The starting design is a 118-residue nanobody (VHH) set against a proteinase inhibitor I42 chagasin domain-containing protein from Methanomicrobiales, and it leans on that target with its framework as well as its loops. All structures here are computer models, and all binding effects are predicted from them rather than measured.

Target sequence, possibly one domain of the protein: MCLLGAGCTSQPTEEGTPTATPTPAETATPAPAAEYVFNETNNNETVTLPAGSEITISLDENPTTGYEWNVTSSAGLEYVNDTYIAPETGLVGAGGVHVWEYTAAEKGAGEFSAIYKRSWEETTGNETTFSMTFTIE

Starting nanobody: QVQLQESGGGLVQPGGSLRLSCAASGSTSRIGLMGWYRQVPGKERELVATISTDGRIEFADSARGRFTISRGNAKNTVYLQMNNLKPEDTAVYYCWSFLLGEGSTSTWGQGTQVTVSS

The predicted pose of the binder on its target:
Amino acid sequence: MCLLGAGCTSQPTEEGTPTATPTPAETATPAPAAEYVFNETNNNETVTLPAGSEITISLDENPTTGYEWNVTSSAGLEYVNDTYIAPETGLVGAGGVHVWEYTAAEKGAGEFSAIYKRSWEETTGNETTFSMTFTIE
Amino acid sequence: QVQLQESGGGLVQPGGSLRLSCAASGSTSRIGLMGWYRQVPGKERELVATISTDGRIEFADSARGRFTISRGNAKNTVYLQMNNLKPEDTAVYYCWSFLLGEGSTSTWGQGTQVTVSS
Repeated sequence: MCLLGAGCTSQPTEEGTPTATPTPAETATPAPAAEYVFNETNNNETVTLPAGSEITISLDENPTTGYEWNVTSSAGLEYVNDTYIAPETGLVGAGGVHVWEYTAAEKGAGEFSAIYKRSWEETTGNETTFSMTFTIE
Repeated sequence: QVQLQESGGGLVQPGGSLRLSCAASGSTSRIGLMGWYRQVPGKERELVATISTDGRIEFADSARGRFTISRGNAKNTVYLQMNNLKPEDTAVYYCWSFLLGEGSTSTWGQGTQVTVSS
């Protein structure tokens, strides 16, 4: 029974593939936070997700060419950790995958921005970039 | 935050061998990948070899078969064994580390000169 008047929480957004509890709102209990996973195909997207959600962003990266992602995140996203998964020994030029993890910590806006460049070269404005914006509810 | 210190460079005749060492200190838990680059004056730095924390190795084509890269027991030291050295291997060799975290993720040693000359 929904006794919070118009405050009953409806279903999570449909954009991601959340692993969160499927059952909306037979009770006043809010839906649990979910895990959201993104990659290069989500470049320049805006995503709406609940506060407390986990955000995982995976980008291809080949630091053996000298190129690396220089990442900036905004308030609202709380950095958790990151890892670099190197290619198997013996693969030439394959590159690996860099995985960043965040928590959507505070309601409002969040941003993840990255520029792919060599650390010893000046930024020219022609670099490959990746950006996502989050509406945290 | 992470500092890298190289040693082992020097002058050697063609066909000779050298072993380079790189010791990391500071926030070493951030290290995701370590390795070696080299630079000939007037040219860009180029990869020589990398090794990940779980032991995955990549070599540049010019180094494959002649060079070996390994980690010390504490994982904070990396070695480059260079065999059958050629005059073309003359360069400044930089220890390099790819660091985890936000922002700039590379750090570099000061460089050690390797000269292959008769």

Numbering runs sequentially along each chain, not by an antibody scheme. The binder's CDR3 lies across the target's strands: Phe98 rests on target Glu61, Pro63, Tyr84 and His98, Leu100 covers target Asp82 to Tyr84, and Gly101 and Ser106 hydrogen-bond to target Asp82 and Glu68 respectively. Framework Tyr37 bonds to the target backbone around a short helix at Pro63, while CDR2 meets the target loop from Ala86 to Gly90. Each variant is built on, and compared with, the best design so far, which I'll call the reference.

Glu58Val with Gly103Gln increases predicted affinity. In CDR2, Glu58 lay against target Thr64; valine keeps that contact and adds target Pro87 and Gly93, plausibly suiting this uncharged patch better than a carboxylate. In CDR3, Gln103 gives up glycine's backbone hydrogen bond to target Val71. The contacts point toward valine as the useful change, but neither is tested alone. Both carry forward.

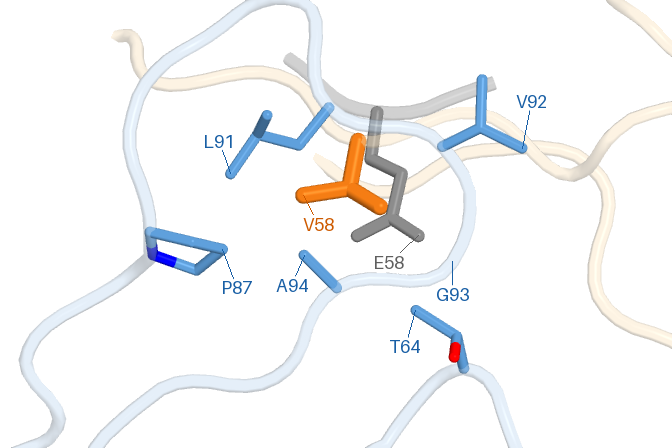
Glu58Val near target Thr64, Pro87 and Gly93, with the old side chain gray, the new one orange and target residues blue. These views use one predicted model apiece and draw its polar contacts as dashes; only those that persist from model to model count as bonds in the text.

Ser52Asp with Arg56Asn, both in CDR2, scores far below the new reference. Position 52 only grazes target Ala86 with either side chain. Arg56 rested on that alanine and bonded to its backbone, whereas the shorter asparagine hardly reaches the loop. Binder Ile57 also loses its hydrogen bond to target Thr89, so a looser hold on this loop is a reasonable explanation.

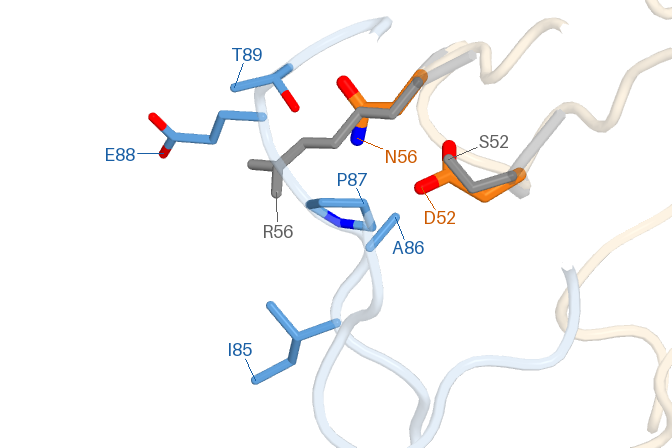
Ser52Asp and Arg56Asn beside target Ile85 to Thr89.

Arg56Leu with Thr105Lys is predicted to bind worse. Leucine trades arginine's hold on target Ala86 for contact with target Pro87 and Thr89, but its side chain cannot hydrogen-bond, and binder Ile57 again loses its bond to Thr89. In CDR3, threonine and lysine alike only brush target Glu68, so the added positive charge finds no salt bridge.

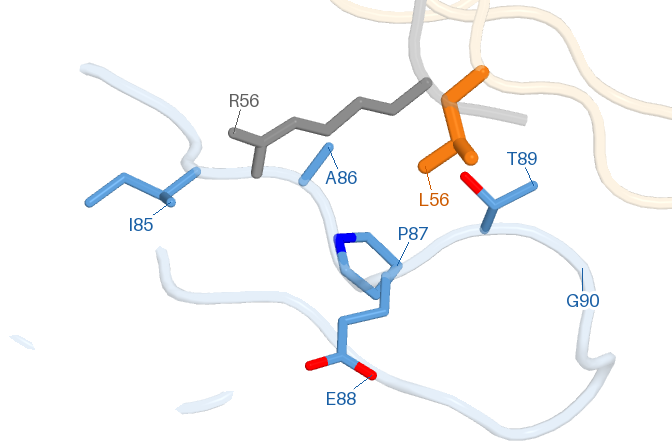
Arg56Leu with target Ala86, Pro87 and Thr89.

With Ile57Tyr and Leu100Tyr, predicted affinity decreases sharply. Binder position 57 loses its backbone hydrogen bonds to target Thr89 and Gly90, and position 100 moves from target Asp82 and Thr83 to Tyr84 and Ala86. The whole nanobody shifts, breaking the salt bridge from framework Glu44 to target Arg118. The added bulk may not fit the earlier arrangement.

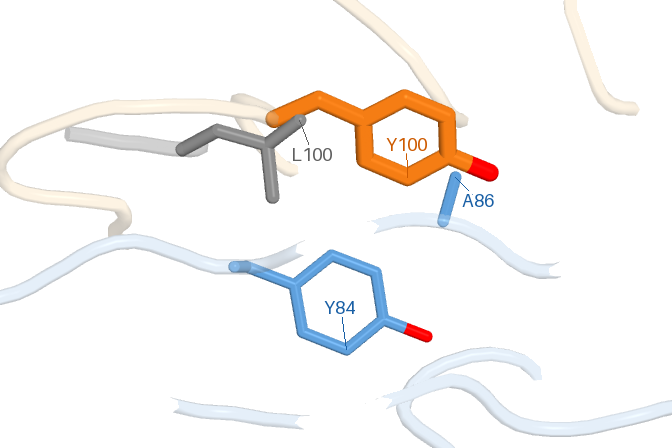
Leu100Tyr near target Tyr84 and Ala86, with the old binder overlaid on the new pose.

Ile57Tyr with Leu100Ile scores below the reference. Here Tyr57 keeps the backbone bonds and also rests on target Gly90, while Ile100 holds target Asp82 but lets go of Thr83. Since this variant differs from the previous one only at position 100, isoleucine appears less costly there than tyrosine, at least alongside Tyr57.

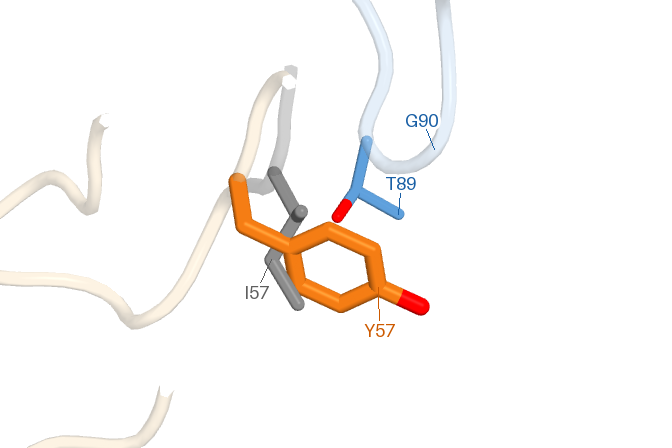
Ile57Tyr beside target Thr89 and Gly90.

Gly32Tyr with Phe98Trp is predicted to bind better. In CDR1, Gly32 had no steady partner, and tyrosine now lies against target Tyr84, taking over from binder Leu33. Trp98 keeps phenylalanine's contacts with target Glu61 and Tyr84, exchanges target His98 for Pro63, and hydrogen-bonds to target Glu68, which a phenyl ring cannot do. The pose adjusts, with binder Arg30 gaining a salt bridge to target Asp82 and binder Arg56 losing its bond to target Ala86. More aromatic surface against the strands is a likely reason for the gain, and both substitutions join the reference.

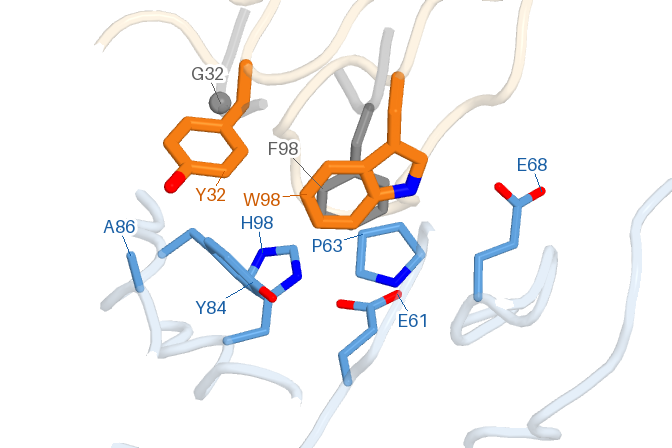
Gly32Tyr and Phe98Trp among target Glu61, Pro63, Glu68, Tyr84 and His98.

Glu102Met with Ser104Phe, both in CDR3, brings a large decrease in predicted affinity. Methionine still lies on target Tyr79 and Tyr102, but glutamate's hydrogen bonds to target Ser73, Trp100 and Tyr102 are gone. Phe104 replaces serine's bond to target Glu61 with contact against target Glu68, Asn70 and Ser119. Covering such polar groups with a nonpolar ring may be a poor exchange.

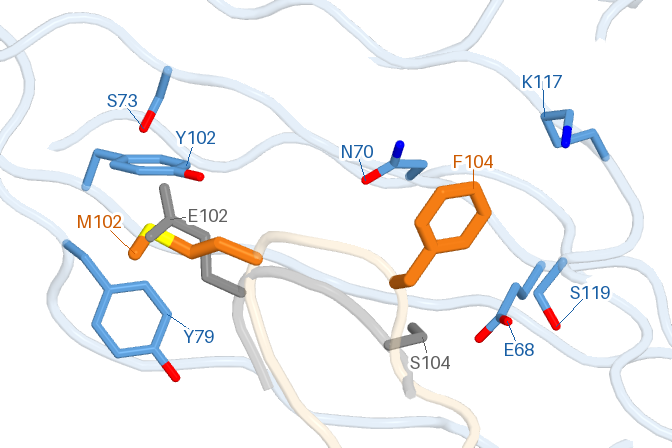
Glu102Met and Ser104Phe with target Glu68, Asn70, Tyr79, Tyr102 and Ser119.

Arg30Tyr with Glu102Leu scores below the reference. In CDR1, Arg30 made a salt bridge and a backbone contact with target Asp82, and tyrosine finds no lasting partner. Leu102 exchanges glutamate's network for a backbone hydrogen bond to target Tyr79. Both sites lose interactions, so either could be responsible.

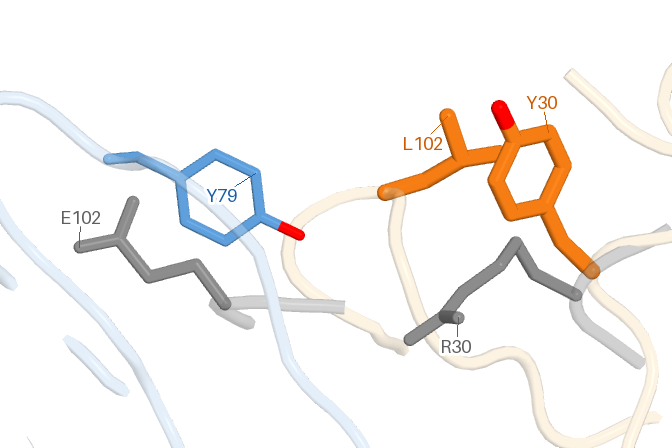
Arg30Tyr and Glu102Leu with target Tyr79, the old binder overlaid on the new pose.

Arg30Tyr with Leu33Lys is predicted to bind far worse. The variant cannot be placed reliably on the target, leaving no new contacts to interpret. In the reference, these CDR1 residues supply the salt bridge to target Asp82 and a nonpolar contact with target Pro63. A charged lysine might sit badly against that proline, but this is conjecture.

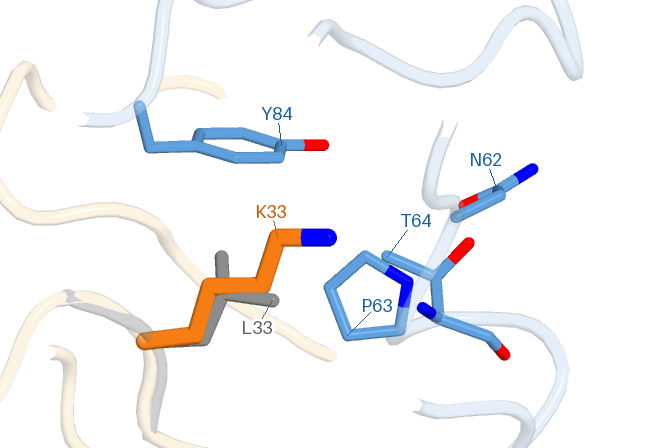
Leu33Lys near target Pro63, Thr64 and Tyr84, with the variant overlaid on the earlier pose.

Ser104Leu with Ser106Lys scores far below the reference. Again the modelled placement is too uncertain to read. The two serines hydrogen-bonded to target Glu61 and Glu68 respectively, and larger side chains may not fit in their place. Offering lysine to an acidic patch is not enough in this pairing.

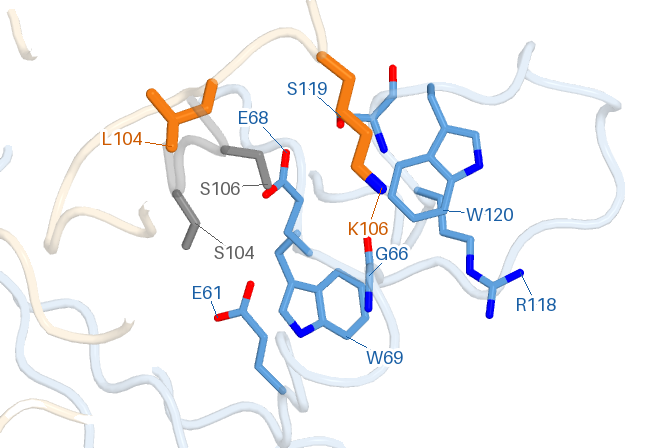
Ser104Leu and Ser106Lys near target Glu61, Glu68 and Trp120, with the variant overlaid on the earlier pose.

With Glu102Gln and Gln103Gly, predicted affinity increases. Gln102 retains only the contact with target Tyr79, and the restored Gly103 gives up glutamine's hydrogen bonds to target Trp69, Asn70 and Val71. Elsewhere, binder Trp98 and Leu100 both settle against target His98, while the Trp98 bond to target Glu68 and the binder's Arg30 salt bridge disappear. These contacts don't readily explain the gain. Less negative charge against an acidic target could help, as could a more flexible loop. Both substitutions carry forward.

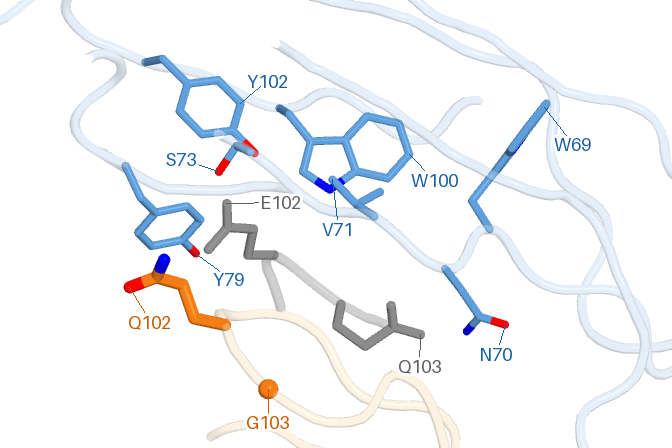
Glu102Gln and Gln103Gly with target Trp69, Asn70, Val71, Tyr79 and Tyr102.

Leu100Met with Ser106Glu scores far below this reference. Leucine lay across target Asp82, Thr83 and His98, whereas methionine merely skims target Tyr84. At binder position 106, a hydrogen bond to target Glu68 becomes a close approach between negative charges. The nanobody shifts, and its Gly101 loses the bond to target Asp82. Repulsion and poorer packing could both contribute.

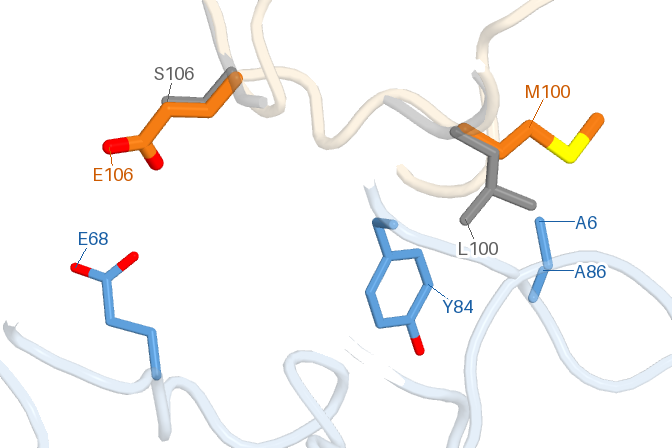
Leu100Met and Ser106Glu with target Glu68, Tyr84 and Ala86, the old binder overlaid on the new pose.

Thr105Asn with Ser106Asp decreases predicted affinity. Asn105 swaps threonine's hydrogen bond to target Asn70 for one from its backbone to target Glu68. Asp106 bonds to target Ser119 and, through its backbone, to Glu68, but also brings its negative charge close to that glutamate. The new bonds may not make up for the repulsion and for framework Tyr37's reduced hold on target Pro63 and Gly66.

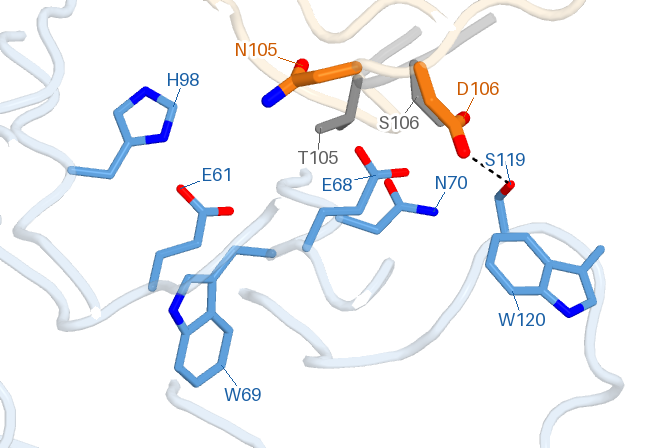
Thr105Asn and Ser106Asp beside target Glu68, Asn70 and Ser119.

Tyr32Met with Ser106Tyr is predicted to bind much worse. Met32 still touches target Tyr84, though without an aromatic ring. Tyr106 loses serine's bond to target Glu68, instead bonding to the backbone of target Gly66 and lying against Gly66, Glu68 and Trp120. Meanwhile framework Tyr37 and Arg45 lose their packing on target Gly66 and Trp120 respectively, which suggests that the new ring displaces existing contacts.

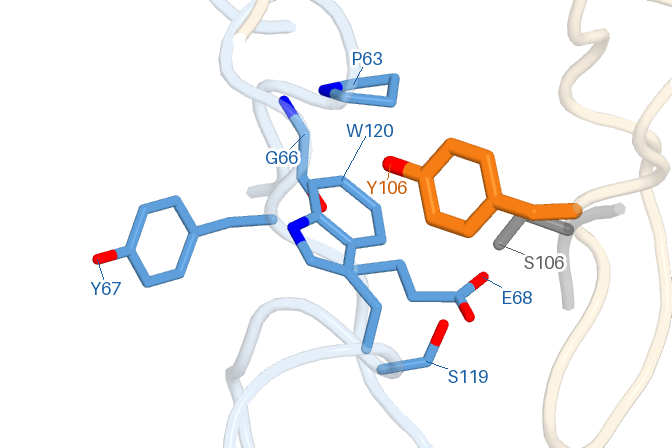
Ser106Tyr among target Gly66, Glu68 and Trp120.

Tyr32Leu with Arg56Ile lowers predicted affinity steeply. Leucine keeps contact with target Tyr84, but isoleucine loses arginine's contact with target Ala86 and finds no replacement. Binder Thr105 also loses its bond to target Asn70. Leucine may be a poorer partner for Tyr84 than another ring, although the modest contact changes don't fully account for so large a drop.

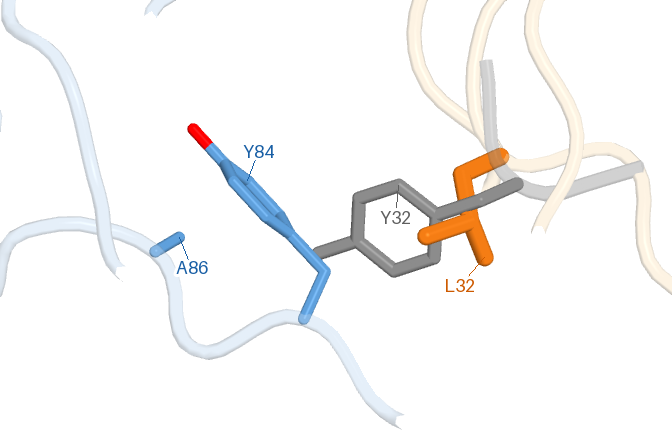
Tyr32Leu beside target Tyr84 and Ala86.

With Leu100Ile and Gly101Thr, predicted affinity decreases greatly. Isoleucine keeps target Thr83 and picks up Tyr84, but gives up leucine's contacts with target Asp82 and His98. Thr101 loses glycine's backbone hydrogen bond to target Asp82, and binder Tyr37 and Thr105 lose their bonds to target Gly66 and Asn70 respectively. Two adjacent side chains that branch close to the backbone may keep this stretch of CDR3 from lying snugly on the strand.

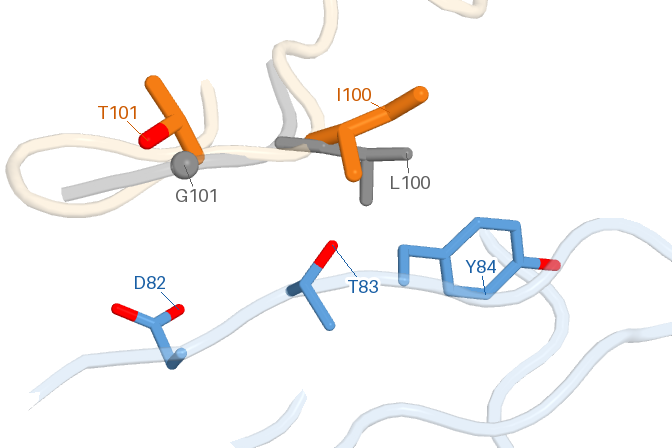
Leu100Ile and Gly101Thr near target Asp82, Thr83 and Tyr84, with the old binder overlaid on the new pose.

Tyr32Lys with Arg56Lys scores far below the reference. Lys32 no longer holds target Tyr84, and Lys56 leaves target Ala86 to make only glancing contact with Pro87. Both CDR1 and CDR2 thus lose packing, and neither lysine forms a salt bridge. Keeping the positive charge at binder position 56 does not preserve arginine's contact here.

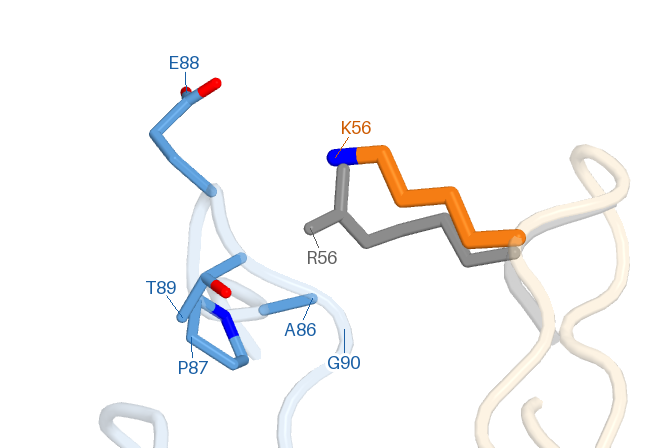
Arg56Lys alongside target Ala86 to Gly90.

Val58Gln with Gly101Ser is predicted to bind far worse. Glutamine rests on target Thr64, which valine only brushes in this reference. Ser101 keeps glycine's backbone bond to target Asp82 and adds another to target Trp100, though binder Thr105 loses its bond to target Asn70. The contacts mostly look richer and don't explain the result. One possibility is that CDR3 needs glycine's backbone freedom at 101.

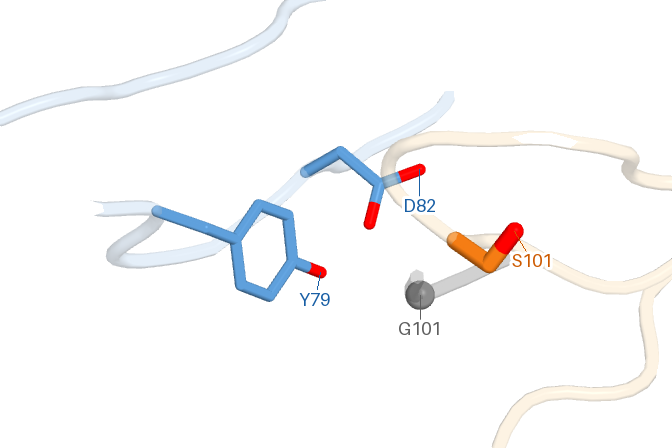
Gly101Ser beside target Tyr79 and Asp82.

The best design overall carries Gly32Tyr, Glu58Val, Phe98Trp and Glu102Gln, with position 103 back at its original glycine. It scores far above the starting nanobody, and its interface is modelled with confidence.

Final nanobody: QVQLQESGGGLVQPGGSLRLSCAASGSTSRIYLMGWYRQVPGKERELVATISTDGRIVFADSARGRFTISRGNAKNTVYLQMNNLKPEDTAVYYCWSWLLGQGSTSTWGQGTQVTVSS

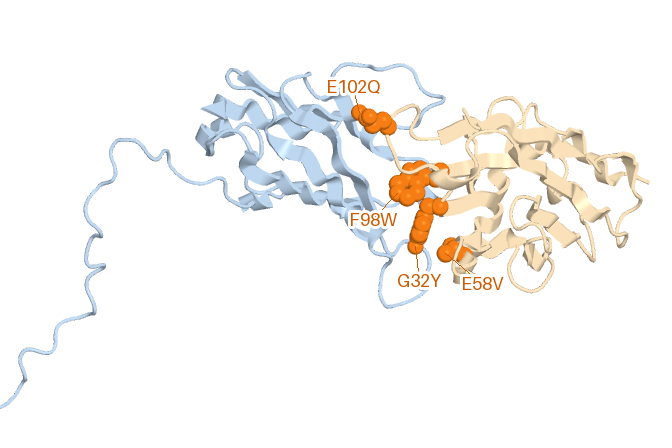
The whole final complex, with the target pale blue, the binder pale orange and the side chains that differ from the start shown as orange spheres.

Against this target, the predictions favor an aromatic and nonpolar centre: binder Tyr32 on target Tyr84, binder Trp98 across target Glu61, Pro63, Tyr84 and His98, and binder Leu33 and Trp96 on target Pro63. Along CDR3 they favor leucine at 100 and glycine at 101 beside target Asp82, neutral glutamine at 102 paired with glycine at 103, and small hydroxyl side chains at 104 to 106 near target Glu61, Asn70 and Glu68. In CDR2 they favor arginine at 56 against target Ala86, isoleucine at 57 and a compact valine at 58. Framework Tyr37, Glu44, Arg45 and Trp108 are never varied, but between them they hold the target's short helix, Arg118 and Trp120.

Because the substitutions come in pairs, the preference at any single position is an inference. With that caveat, the predictions argue against acidic or bulky side chains at binder position 106, large nonpolar ones at 104, lysine at 33, and replacing Tyr32, Arg56, Leu100 or Gly101, even where the replacement looks conservative or adds a contact.